Student: The target is a DUF1798 domain-containing protein from Paraliobacillus: MTVKELTIELKETLNQLKDNYFHQDKPENKRDLTFFTYVKEATGPVFQLVEQWEVHTAEEVKKRTLRIHPQQVVSTRENVELLLMHSYYIDVKENRYMNLYNSVMYVLDIILDDLK

The starting design is a 74-residue minibinder: GKSVEEISDEIIDIIVELLKDSKASESKLKFDIKLRVFHEIHKLVPDPKEREKFTEKLIKEIVSKAHKIILALR

Backbone model:
């Protein structure tokens, strides 16, 4: 997949994750190992997507196809991992969740603008 | 509650269990380990302030141990 295709898919996936964070029925017992298994299975595909996105995007930054800095690629990958964890486990308040989400979307939108 | 050392020992057993996924990349294994640390800390440390700091310390230690174990086994 191209960086453009990966970035579009990542945006769509993170938007779904955000909607789930605000509207999903959460299991009552987060301490149960069945909840861990559920979270691991739910986050696995998203982690694989952001891993592919990071590799391809870092290559395009190195080629100077994209105007973002290499550190923005690294920090975006890290912020997506935090979004995955905070969506299920960490009791972050909505404003902190949205700060992470918006920081990721900001970088993804710059990439898509560069690739128009 | 449990000490950092006791939690660390339990996490090593978890790392061995996760390594049974022979197709997972090192980075995927590290993410799954972080996720399992979040899970175990929610069981053991109910105060969110303590939980945040405790988790940060444990993740640094356990990711270092996991890297060595993964290198030795793969």

How does it sit?

Tutor: All structures and outcomes here are computed, with no experiment behind them. The binder's second helix lays Phe31, Leu35 and Phe38 against a largely hydrophobic surface that includes target Phe36, Phe47, Met85 and Tyr89. Binder His39 and His42 add hydrogen bonds, while its Lys34 and Arg51 form salt bridges with target Glu81 and Asp91.

Student: With that as the working design, what does F38N do?

Tutor: The mutant ranks about level and is not kept. Asparagine retains target Tyr89 but gives up Met85, which binder Leu35 picks up, perhaps compensating.

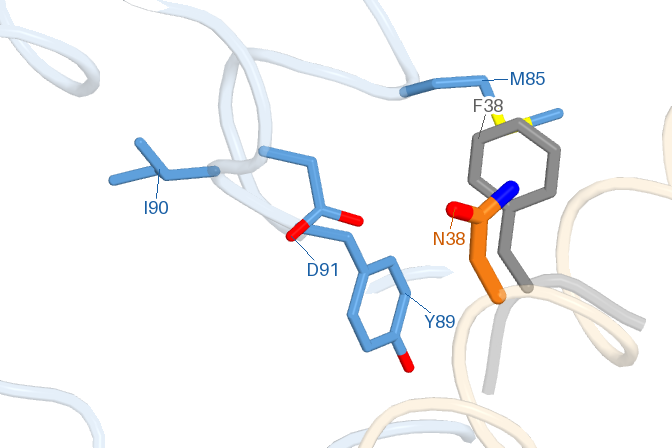
F38N beside target Met85 and Tyr89, with the old side chain gray, the new one orange and target residues blue. In every panel, a dashed line is a polar contact in that particular model; the text counts only contacts that most of the models share.

Student: And L35V/R51H?

Tutor: It ranks lower. The shorter valine keeps target Phe36 and gains Met85, but loses Val39, Lys40 and Tyr89. In the third helix, histidine forfeits the salt bridge to target Asp91. Either replacement could be responsible.

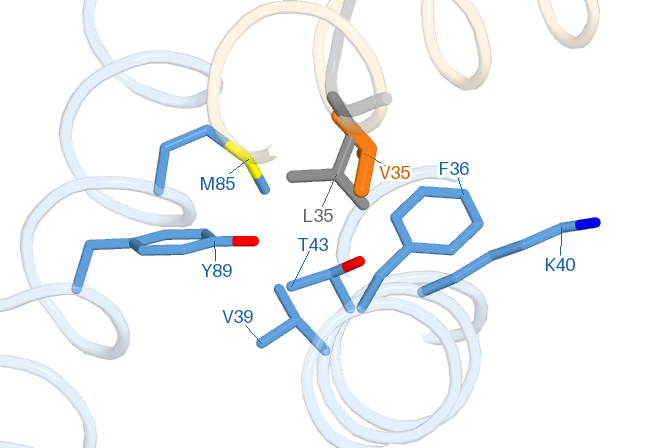
L35V among target Phe36, Val39, Lys40 and Met85.

Student: What about H39F?

Tutor: This is predicted to weaken binding. Histidine hydrogen-bonds to target Tyr89 and the backbone of target Lys30 and Arg31. Phenylalanine rests against target Leu33 and Phe36, among others, but its ring cannot make those bonds, which may explain the drop.

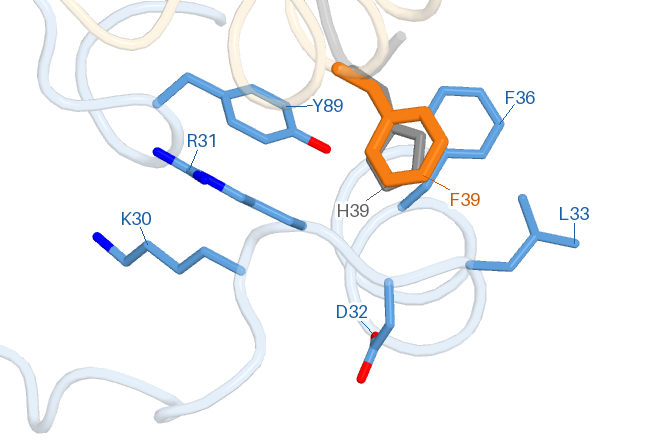
H39F near target Lys30, Arg31, Phe36 and Tyr89.

Student: How does L35F/K43T fare?

Tutor: It ranks far lower. Binder Leu35 sits among target Phe36, Val39, Lys40 and Tyr89, and binder Lys43 touches target Arg31. The mutant cannot be placed reliably, so crowding by the larger ring is only a guess.

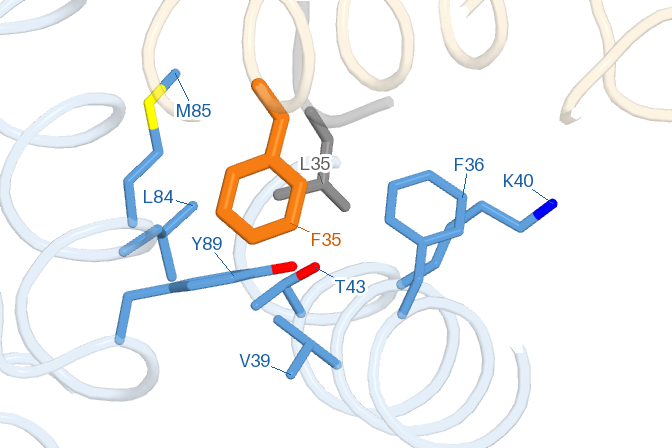
L35F with target Phe36, Val39, Lys40 and Tyr89.

Student: What of S25Q, in a loop?

Tutor: The ranking hardly moves, so serine stays. It only grazes target Glu51, and glutamine finds no lasting partner.

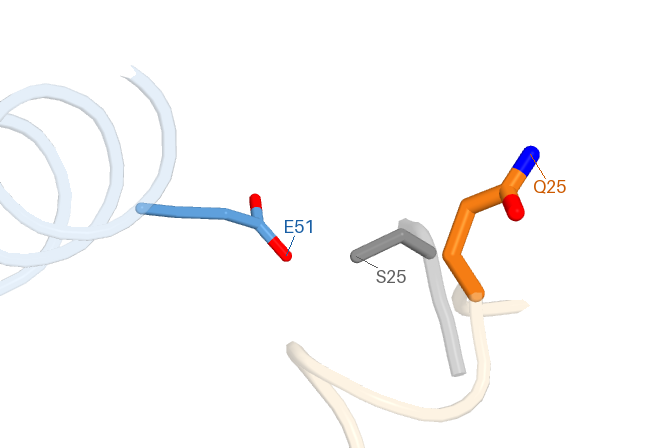
S25Q near target Glu51.

Student: And S27T, in the second helix?

Tutor: It too ranks about the same, leaving the working design unchanged. A hydrogen bond to target Glu51 gives way to contact with target Phe47, possibly an even trade.

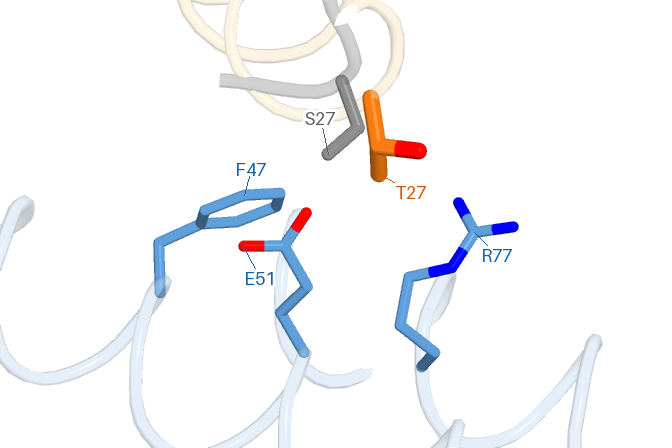
S27T beside target Phe47, Glu51 and Arg77.

Student: What happens with F31Y/E56D?

Tutor: This is expected to enhance affinity greatly, and it becomes the working design. Tyrosine still lies against target Phe47, Glu81 and Met85, and now hydrogen-bonds to target Thr43. In the fourth helix, binder Glu56 has no steady partner, whereas the shorter aspartate touches target Leu82, hydrogen-bonds to His86 and forms a salt bridge with Arg96. Binder Lys30 also pairs with target Glu78. Both replacements plausibly help, but their shares cannot be separated.

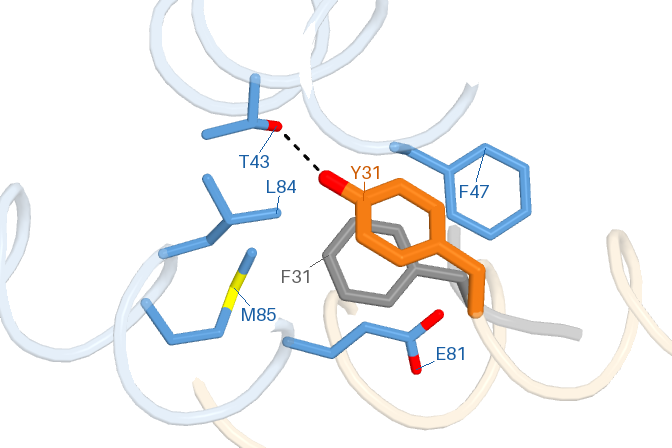
F31Y among target Thr43, Phe47, Glu81 and Met85.

Student: How about E52N/F54E?

Tutor: That mutant ranks lower. Binder position 52, in the third helix, only skims the target either way. In the following loop, binder Phe54 bonds through its backbone to target Arg96, and glutamate loses that link, perhaps because the loop shifts.

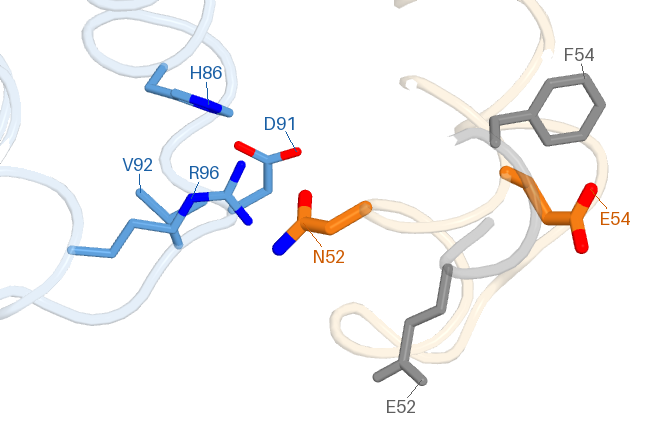
E52N/F54E near target His86, Asp91 and Arg96, with the old binder laid onto the new pose.

Student: And Y31L/H39R?

Tutor: Affinity is expected to be reduced. Leucine keeps only target Phe47, losing the hydrogen bond to Thr43, while arginine touches target Phe36 but no longer Leu33. Either loss may matter.

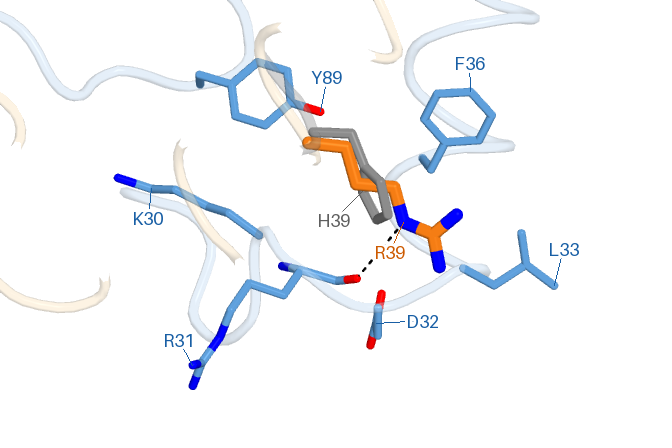
H39R near target Leu33, Phe36 and Tyr89.

Student: What does S64N do?

Tutor: It ranks higher and is carried forward. Neither residue at this fourth-helix position steadily touches the target. Elsewhere, binder Tyr31 gains target Leu84 while binder Leu35 loses target Val39, so the contacts offer no clear explanation.

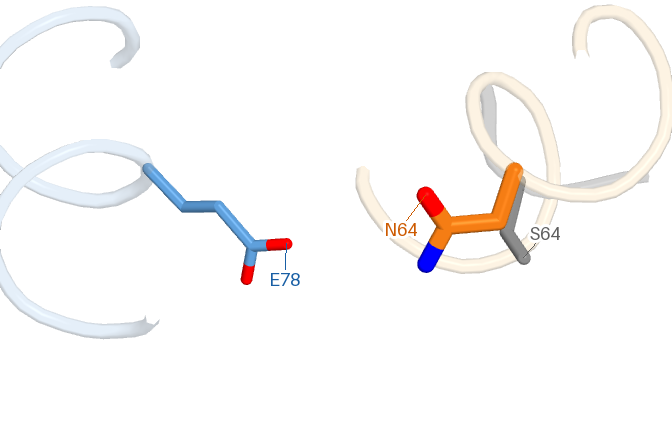
S64N with target Glu78.

Student: What about F38L/H39Y?

Tutor: The pair is predicted to weaken binding sharply. Binder Phe38 now spans target Leu82, Met85, His86 and Tyr89, and leucine reaches only Met85 and Tyr89. Tyrosine, like histidine, touches target Leu33 and Phe36. Thinner packing is a plausible cause, though tyrosine's bulk could contribute.

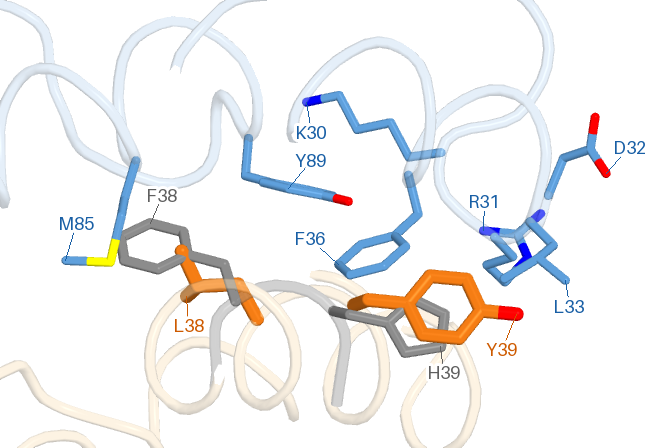
F38L/H39Y among target Leu33, Phe36, Met85 and Tyr89.

Student: And F38Y alone?

Tutor: It ranks lower. The ring keeps target Met85, His86 and Tyr89 but loses Leu82, and binder Lys30 parts from target Glu78. The hydroxyl may fit poorly here. Since asparagine is tolerated in the starting design, this position may become selective only once it is more enclosed.

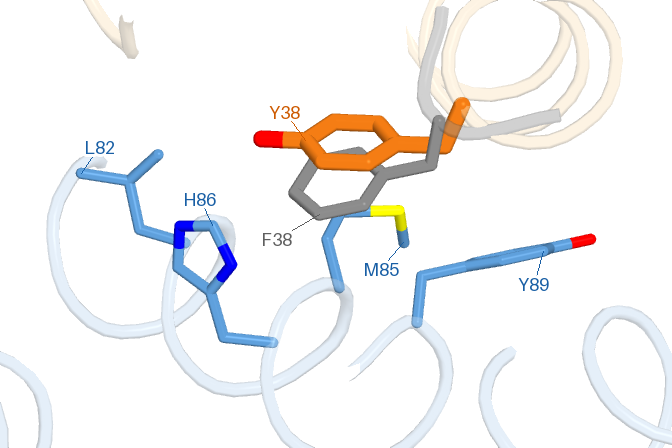
F38Y against target Leu82, Met85, His86 and Tyr89.

Student: How does H42E/F54Q compare?

Tutor: A large reduction in affinity is expected. Binder His42 touches target Lys30 and Tyr89 and hydrogen-bonds to Asp91. Glutamate pairs with that lysine but leaves the other two, perhaps repelled by the aspartate. Glutamine also loses the backbone bond to target Arg96, so neither replacement can be singled out.

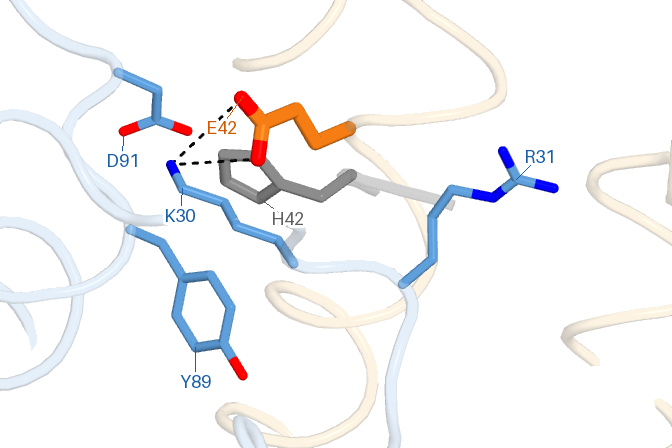
H42E beside target Lys30, Tyr89 and Asp91.

Student: What about H42W by itself?

Tutor: It is predicted to weaken binding. Tryptophan keeps the same three neighbours but lacks the hydrogen bond to target Asp91, suggesting that a bigger ring cannot substitute for that bond.

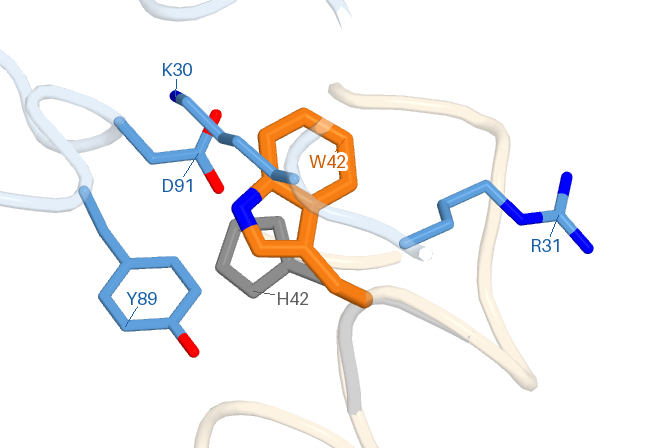
H42W beside target Lys30, Tyr89 and Asp91.

Student: And E52W/D56Y?

Tutor: This mutant ranks lower. Tryptophan gives up a salt bridge to target Lys93 and finds no steady contact. Tyrosine reaches target Leu100 and hydrogen-bonds to His86 and Arg96, but cannot form aspartate's salt bridge. The lost charge pairing may outweigh the added packing.

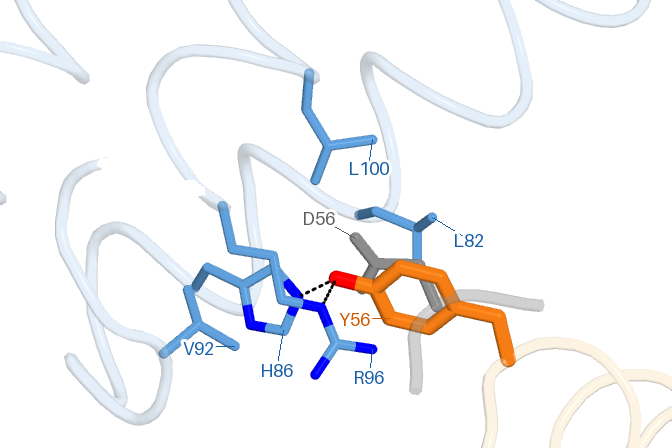
D56Y among target Leu82, His86, Arg96 and Leu100.

Student: What does K34L/K43R do?

Tutor: It is predicted to strengthen binding and becomes the working design. In the second helix, leucine surrenders the salt bridge to target Glu81 but still touches that residue and adds target Met85, a suitable nonpolar partner. Arginine preserves lysine's backbone bond to target Arg31. Binder Leu35 and Ile59 also gain target Val39 and Leu82, respectively. Better hydrophobic packing may be the reason, though neither replacement appears alone.

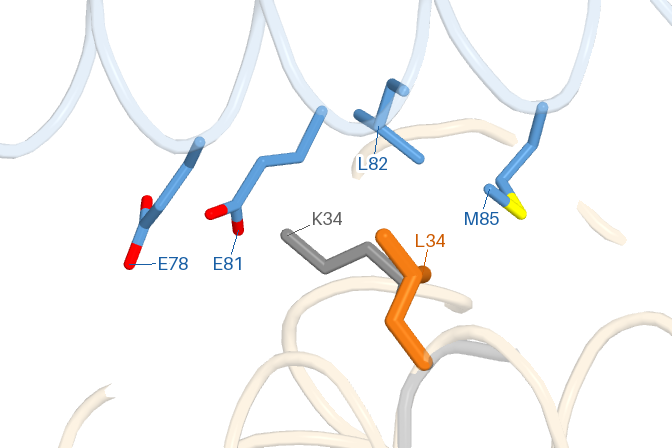
K34L near target Glu78, Glu81, Leu82 and Met85.

Student: Which design ranks highest overall?

Tutor: The one carrying F31Y/K34L/K43R/E56D/S64N, which ranks far higher than the start and has a confidently predicted interface: GKSVEEISDEIIDIIVELLKDSKASESKLKYDILLRVFHEIHRLVPDPKEREKFTDKLIKEIVNKAHKIILALR

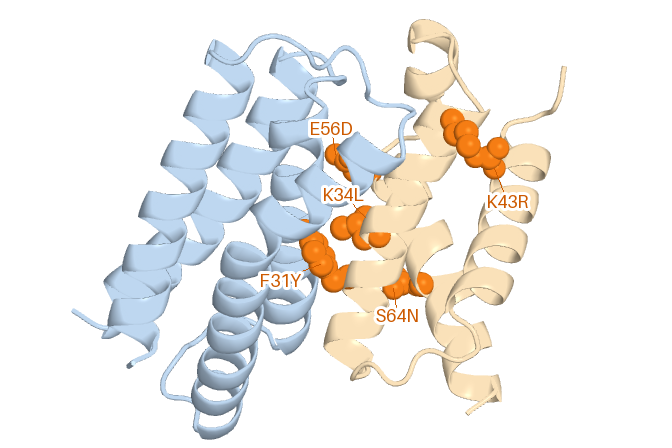
The final complex, with the target pale blue, the binder pale orange and side chains that differ from the start as orange spheres.

Student: So what does this target want from a binder?

Tutor: The predictions favor a helix that covers target Phe36, Phe47, Met85 and Tyr89 with nonpolar side chains, flanked by well-placed polar ones. On the binder, that means leucine at 35, phenylalanine at 38, and histidines at 39 and 42, the latter bonding to target Asp91. They also favor binder Tyr31 reaching target Thr43, leucine at binder position 34, acidic binder residues at 52 and 56 facing target Lys93 and Arg96, and binder Phe54 with its backbone bond intact. Only the preferences at 38, 39 and 42 rest on single replacements; the others come from pairs.

The predictions argue against larger aromatic rings in place of either histidine or a hydroxyl on binder Phe38 and, less certainly, against resizing binder Leu35 or trading those acidic residues for bulk.